The target is a STAS domain-containing protein from Nitrobacteraceae.

Target sequence: MVTTSSALNQTPDRLPQLLDIVQAKDLCDSLIFLIAQGPVRLDASDVERMSTPSAQVMLAAGRAADAAGIDFKIVDASEVFRNGLQDLGLRAEFTKWMV

Starting nanobody, numbered sequentially along the chain: QVQLVESGGGLVQAGDSLRLSCAASGRTHILFVSAWFRQAPGKEREFVAAIVGILGTTYYADSVRGRFTISKDNAKNTVNLRMNSLKSEDTAIYYCAADSSARYSPIDDPERYLYWGQGTQVTVSS

Predicted starting complex, target first:
Amino acid sequence: MVTTSSALNQTPDRLPQLLDIVQAKDLCDSLIFLIAQGPVRLDASDVERMSTPSAQVMLAAGRAADAAGIDFKIVDASEVFRNGLQDLGLRAEFTKWMV
Amino acid sequence: QVQLVESGGGLVQAGDSLRLSCAASGRTHILFVSAWFRQAPGKEREFVAAIVGILGTTYYADSVRGRFTISKDNAKNTVNLRMNSLKSEDTAIYYCAADSSARYSPIDDPERYLYWGQGTQVTVSS
């Protein structure tokens, strides 16, 4: 039997160092899968580059999780991650998911 | 097309450790999920562990959680299962499985997996 658990009981999934345009589709696929399994907790401490497409994938994932009633959190965000959101005008959109 | 070949099975004593390896070849870039299943004589194939997506999220059956570790080596195109604290009930043929679909389907359902290896025997004596 496969055990699904809440995000509170899981080690956060670590985002890769590079969230560039090449990674956006794979990131989207992974996030869709995770949301379908239950609560999502992403560790953004290693992020050193973030492209607009990857940021938009993250935004869409957070919105999809909210619509499905799935807890979605981004933890330990790097300065690059936070500054990247600011530069793209997305900081306010992400505030509710960031801890 | 993807081909999967398992290795590392054998006869061990209860309490021992063993490492299984699954070598993937062909169009391995399309793989999204890789998993291990096992089948003991007279029983249905059961889910053991899976590793999913670019984030490498892992899932385990309750019967092996804390004892088994699934991992992936992208440089070698292998998926490994380290099995610690083996018990006689772990005796089974272990199968590597993989699939390219990110669409949700129960990860423990053998029918979601398109690619399968031939299996490797693990026997744990008391």
């Amino acid at each position: 039997m496969v055990t699904t658990s809440s995000a509170l009981n899981q080690t956060p999934d670590r985002l890769p160092q590079l969230l560039d345009i090449v990674q956006a589709k794979d990131l989207c696929d992974s996030l869709i899968f995770l949301i379908a399994q239950g609560p999502v907790r992403l560790d953004a401490s290693d992020v050193e580059r973030m492209s607009t497409p990857s940021a938009q994938v993250m935004l869409a994932a957070g919105r999809a999780a909210d619509a499905a009633g799935i807890d979605f959190k981004i933890v330990d965000a790097s300065e690059v991650f936070r500054n990247g959101l600011q530069d793209l005008g997305l900081r306010a959109e992400f505030t509710k998911w960031m801890v | 097309q993807v081909q999967l070949v398992e290795s590392g099975g054998g006869l061990v004593q209860a309490g021992d450790s063993l490492r299984l390896s699954c070598a993937a070849s062909g169009r391995t870039h399309i793989l999204f999920v890789s998993a291990w299943f096992r089948q003991a004589p007279g029983k249905e194939r059961e889910f053991v562990a899976a590793i999913v997506g670019i984030l490498g999220t892992t899932y385990y059956a309750d019967s092996v959680r804390g004892r088994f570790t699934i991992s992936k080596d992208n440089a070698k195109n292998t998926v490994n299962l380290r099995m610690n604290s083996l018990k006689s009930e772990d005796t089974a043929i272990y199968y590597c499985a993989a699939d390219s679909s990110a669409r949700y389907s129960p990860i423990d359902d053998p029918e979601r997996y398109l690619y399968w290896g031939q299996g490797t025997q693990v026997t744990v004596s008391s």

All structures here are computed, and the effects on binding are estimates drawn from them that no experiment has tested.

What happens when the binder takes two swaps, F to Y at position 32 and I to V at position 54? The design underperforms badly in silico and finds no reliable pose. In the starting design, F32 in CDR1 lies against the target's D29, S30 and F33, while I54 in CDR2 meets Q23 and D26 and hydrogen-bonds through its backbone to S30. An added hydroxyl may crowd the first site, or a shorter chain may underfill the second.

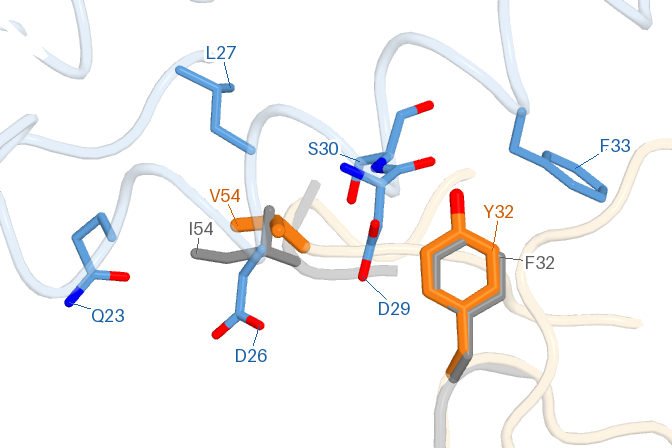
The swaps at 32 and 54, overlaid on the earlier pose near target Q23, D26, S30 and F33, with old side chains gray, new ones orange and target residues blue. Dashes in these pictures mark polar contacts in a single prediction; the discussion ignores those that don't recur across predictions.

What follows from T to I at position 57 and I to V at position 107? The modelled interaction is about unchanged, so the start remains the running best. Binder residue 57 keeps the target's L34 but loses its hydrogen bond to D13, which isoleucine's side chain cannot make. In CDR3, V107 keeps the target's F33 and releases V2. A new backbone hydrogen bond from binder I54 to target D26 may offset these losses.

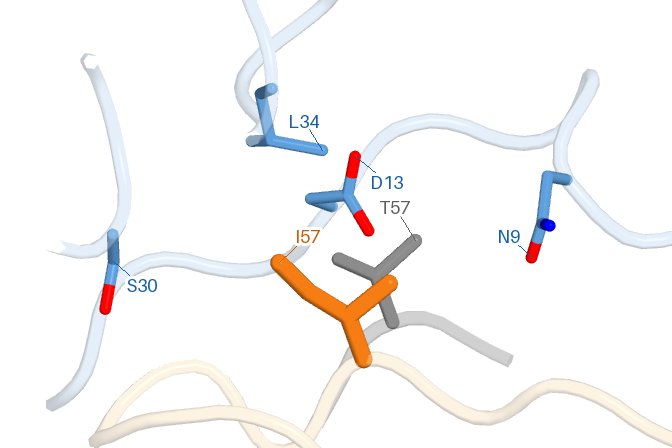
T to I at position 57, beside target D13 and L34.

How does the binder respond to V to M at position 52 and A to Y at position 102? The modelled interaction gets much weaker, and no dependable pose emerges. V52 rests on the target's F33 and A102 on D29, both on one helix. Each replacement is bulkier, so crowding at either site is plausible.

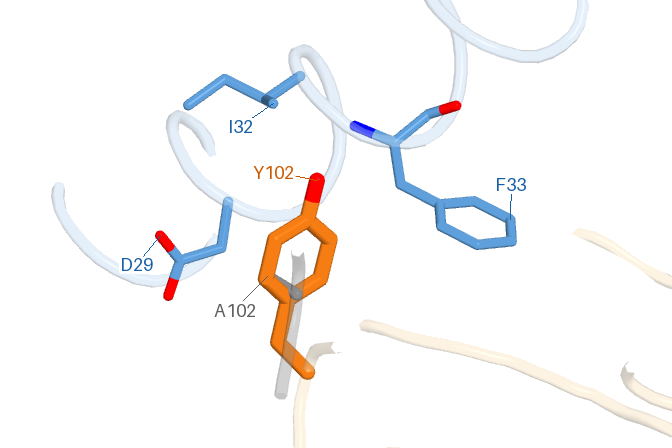
A to Y at position 102, near target D29, I32 and F33.

Where do L to G at position 55 and Y to G at position 104 lead? This step underperforms by a wide margin in silico, leaving the binder's placement uncertain. L55 bridges the target's loop residues D13 and L15 and the helical S30, while Y104 covers A36 and Q37. Glycine removes both side chains and loosens the backbone, so either swap could be responsible.

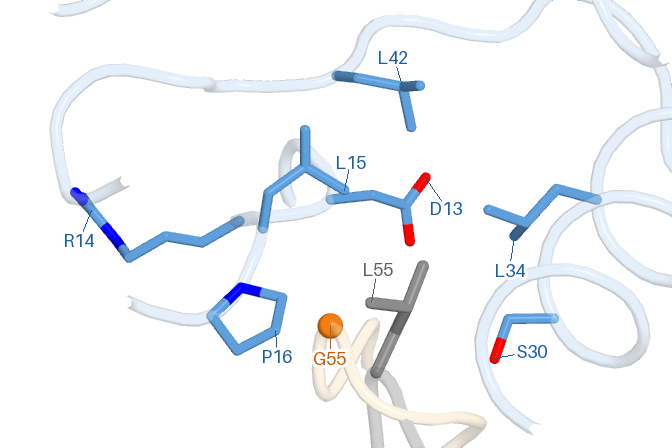
L to G at position 55, near target D13, L15 and S30.

What about L to I at position 55, again with Y to G at position 104? The design outperforms the start in silico and becomes the running best. I55 keeps the target's D13, L15 and S30 and adds L34. G104 makes no lasting contact, but its neighbor R103 now reaches target I32. This variant differs from the previous one only at 55, so isoleucine is clearly favored over glycine there, probably because it fills the space between loop and helix.

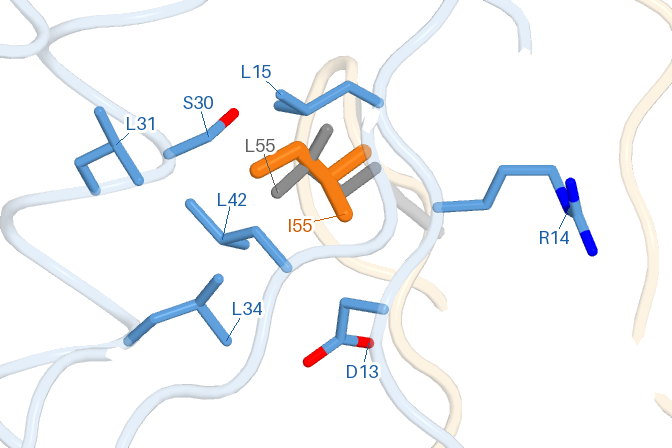
L to I at position 55, among target D13, L15, S30 and L34.

What is the effect of I to S at position 55 and Y to T at position 59? The modelled interaction weakens sharply, with no trustworthy pose. In the running best, I55 sits by the target's L15 and L34, and Y59 in CDR2 spans V2, T4 and F33. Small polar side chains probably cover these largely nonpolar surfaces poorly.

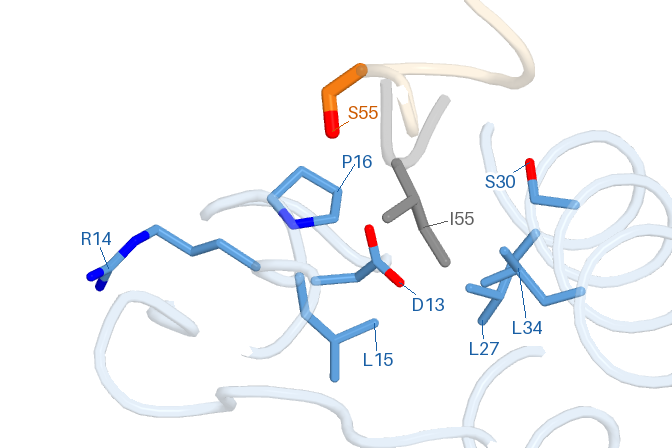
I to S at position 55, overlaid on the earlier pose near target D13, L15, S30 and L34.

How does the design fare with V to G at position 52 and D to T at position 108? It underperforms the running best in silico. G52 only grazes the target's F33, where valine packed against the ring, while T108 keeps the contact with target V2. Binder V33 picks up F33, but I54 loses the target's P16 and Q23. The missing valine is a plausible cause, though this step does not isolate it.

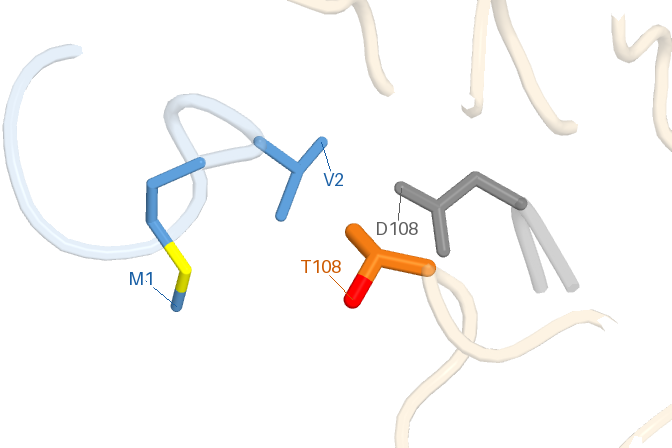
D to T at position 108, beside target M1 and V2.

What comes of F to I at position 32 and Y to S at position 59? The modelled interaction becomes far weaker. The pose shifts, and binder I32 retains only the target's D29, giving up S30 and F33, while S59 has no stable contact. The backbone hydrogen bond of binder I54 moves from target S30 to D26. Removing two aromatic rings from around the target's F33 probably takes away support that holds the binder in place.

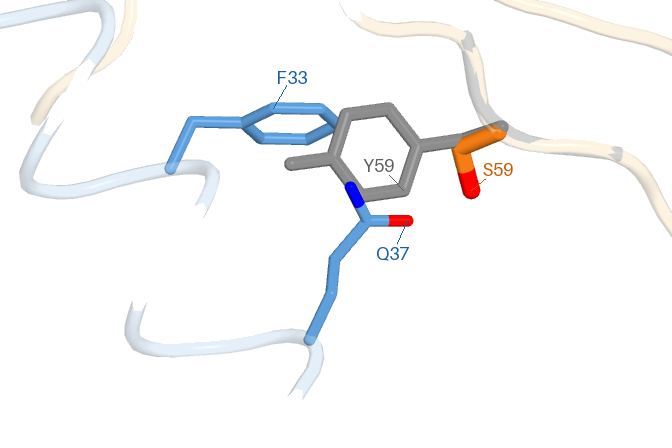
Y to S at position 59, near target F33 and Q37, with the old binder overlaid on the new pose.

What do G to E at position 56 and D to V at position 108 bring? The modelled interaction gets stronger, and both swaps pass into the running best. Binder residue 56 has no persistent target contact before or after, V108 gives up the target's V2, and binder I54 loses P16. The contacts do not explain the gain.

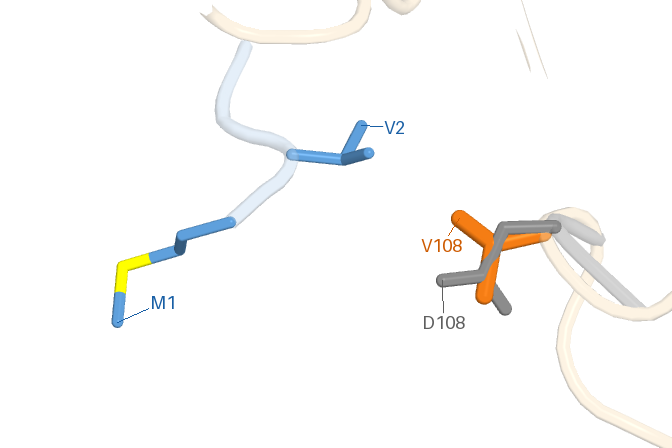
D to V at position 108, shown with target M1 and V2.

What results from I to Q at position 54 and R to E at position 103? In silico, the pair underperforms heavily. Q54 keeps isoleucine's contacts, adds the target's P16, and hydrogen-bonds to Q23 and the backbone of L27. E103, however, only brushes the target's I32, which arginine packed against. The charge reversal may be unwelcome near the acidic D26 and D29, or burying a polar glutamine may cost more than its bonds repay. More contacts need not mean stronger predicted binding.

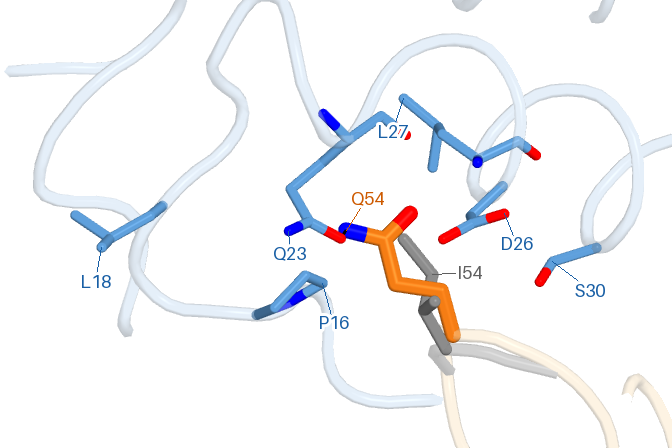
I to Q at position 54, near target P16, Q23, L27 and S30.

How do V to M at position 52 and I to F at position 54 work together? The modelled interaction is much weaker. M52 extends beyond the target's F33 to S30 and L34, and F54 adds P16 and L19, but the backbone hydrogen bond from binder residue 54 to target S30 disappears. The larger side chains may push CDR2 out of position, which would also fit the earlier result with M52.

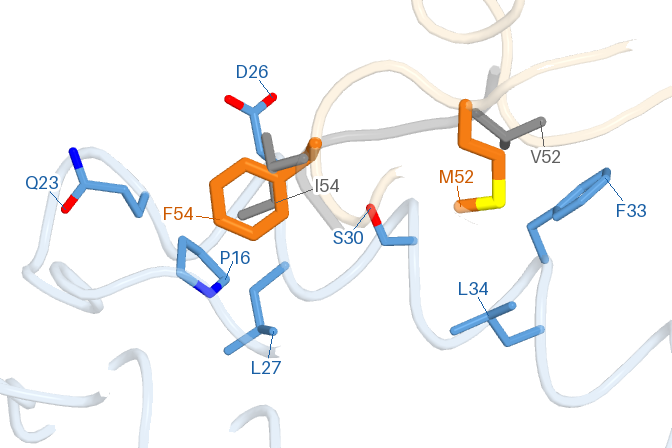
The swaps at 52 and 54, near target P16, L27, S30, F33 and L34.

What does the binder make of G to A at position 53 and Y to N at position 59? It underperforms severely in silico, with no convincing pose. G53 just skims the target's S30, where even a methyl group might not fit, and Y59 lies on the target's F33. Asparagine cannot supply that ring contact, so either swap may be at fault.

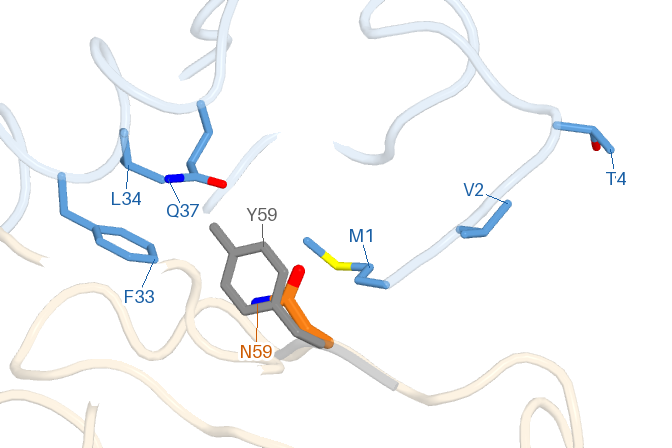
Y to N at position 59, near target F33, L34 and Q37.

What changes with T to N at position 57 and A to P at position 102? This design outperforms the running best in silico and takes its place. N57 loses threonine's hydrogen bond to the target's D13 and sits only lightly against D13, F33 and L34. P102 keeps the target's D29 and adds I32. Proline offers a compact nonpolar surface and may stiffen CDR3, a reasonable explanation, although the two swaps are not tested apart.

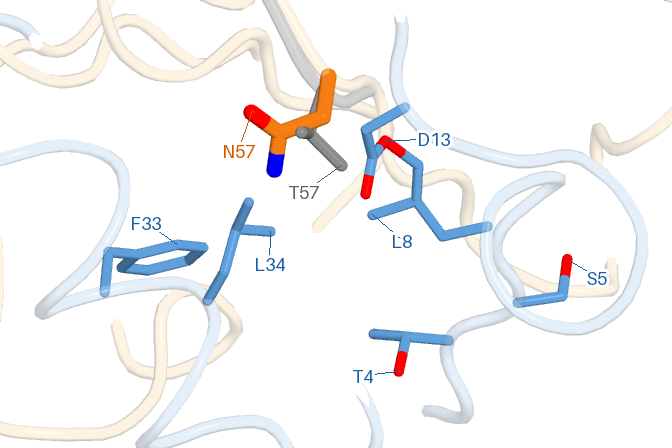
T to N at position 57, near target D13, F33 and L34.

What if the binder takes I to K at position 54 and I to E at position 55? The modelled interaction weakens greatly, and no pose can be trusted. I54 lies on the target's D26 and L27, and I55 on D13, L15 and S30. Lysine might in principle pair with D26, but both swaps put charge beside leucines, and glutamate may also be repelled by D13.

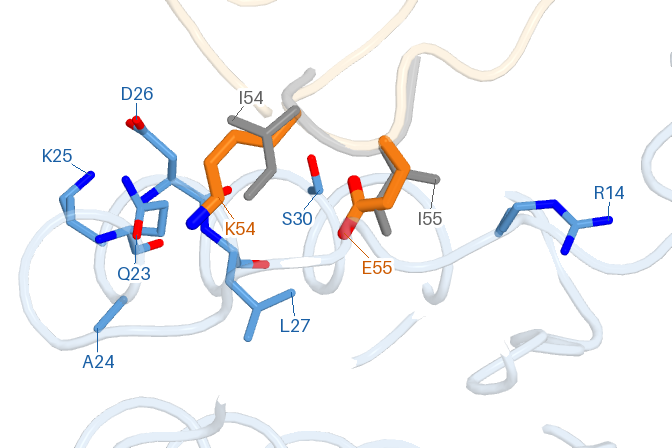
The swaps at 54 and 55, overlaid on the earlier pose near target D26, L27 and S30.

Where do N to S at position 57 and I to L at position 107 leave the design? It underperforms in silico. S57 stays in light contact with the target's D13 and L34 but no longer reaches F33, which L107 still meets. Binder I55 gains target L34, while P102 loses I32. The differently branched leucine may nudge CDR3, though these small changes leave the cause unclear.

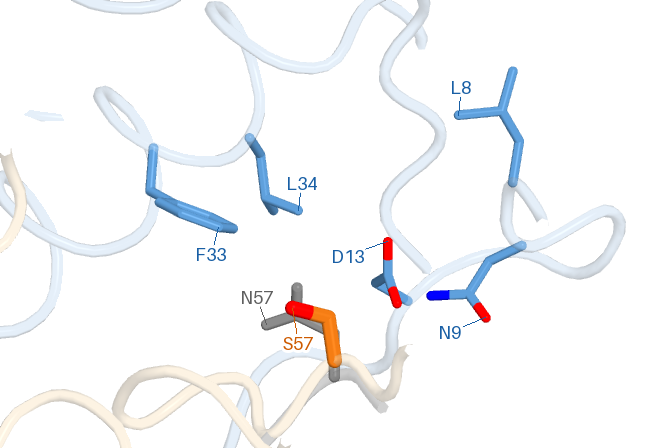
N to S at position 57, near target D13, F33 and L34.

What is the outcome of G to S at position 53 and Y to F at position 59? The modelled interaction is far weaker, without a credible pose. G53 is close to the target's S30, and Y59 now lies against L8 and F33. Serine may crowd the first site, as alanine may have done, while phenylalanine keeps the ring at the second but drops its hydroxyl.

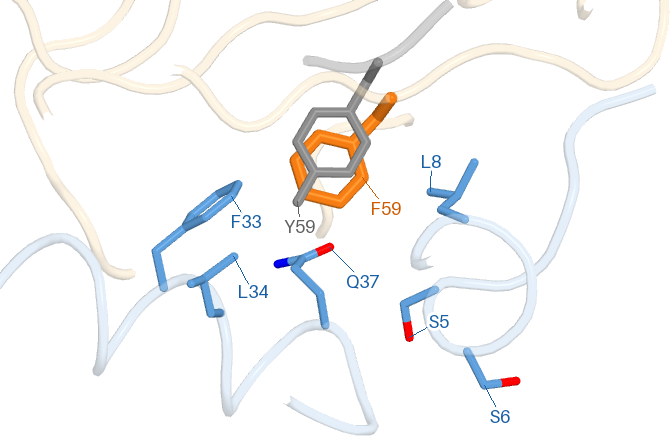
Y to F at position 59, near target L8, F33 and Q37.

And what of F to Y at position 32 together with Y to F at position 59? The design underperforms by a large margin in silico and has no well-defined pose. Both original rings contact the target's F33, with F32 also on D29 and S30, and Y59 on L8. The swaps only add one hydroxyl and remove another. Each has appeared in an earlier large loss, which suggests sensitivity to fine detail, but neither is tested alone.

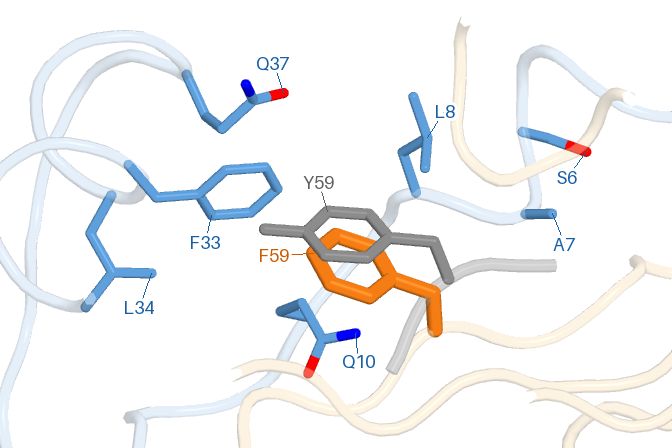
Y to F at position 59, shown with target A7, L8, F33 and L34.

The overall best design carries six swaps: L to I at position 55, G to E at 56, T to N at 57, A to P at 102, Y to G at 104 and D to V at 108. It far outperforms the start in silico, and its interface is predicted with confidence.

Final sequence: QVQLVESGGGLVQAGDSLRLSCAASGRTHILFVSAWFRQAPGKEREFVAAIVGIIENTYYADSVRGRFTISKDNAKNTVNLRMNSLKSEDTAIYYCAADSSPRGSPIVDPERYLYWGQGTQVTVSS

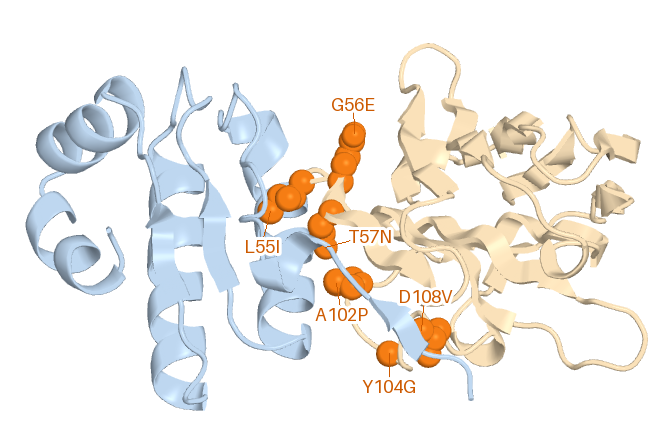
The final complex, with the target pale blue, the binder pale orange and the side chains that differ from the start as orange spheres.

The predictions favor a binder that covers the target's helix from D26 to F33 with closely fitted, mostly nonpolar side chains. Binder F32, V52, Y59 and I107 surround the target's F33, with aromatic rings at 32 and 59 and compact branched chains at 52 and 107. Binder I54 lies on D26 and L27 and hydrogen-bonds through its backbone to S30, while I55 spans S30 and the loop at D13 and L15. Proline at 102 and arginine at 103 cover the target's I32, and glycine is favored at 53. The binder's Y104 ring and the hydrogen bond from residue 57 appear dispensable.

With the caution that every swap comes paired with another, the predictions argue against replacing F32, G53 or Y59, against glycine or methionine at 52, against departing from isoleucine at 54, against tiny or charged residues at 55, and against a large ring at 102 or an acid at 103.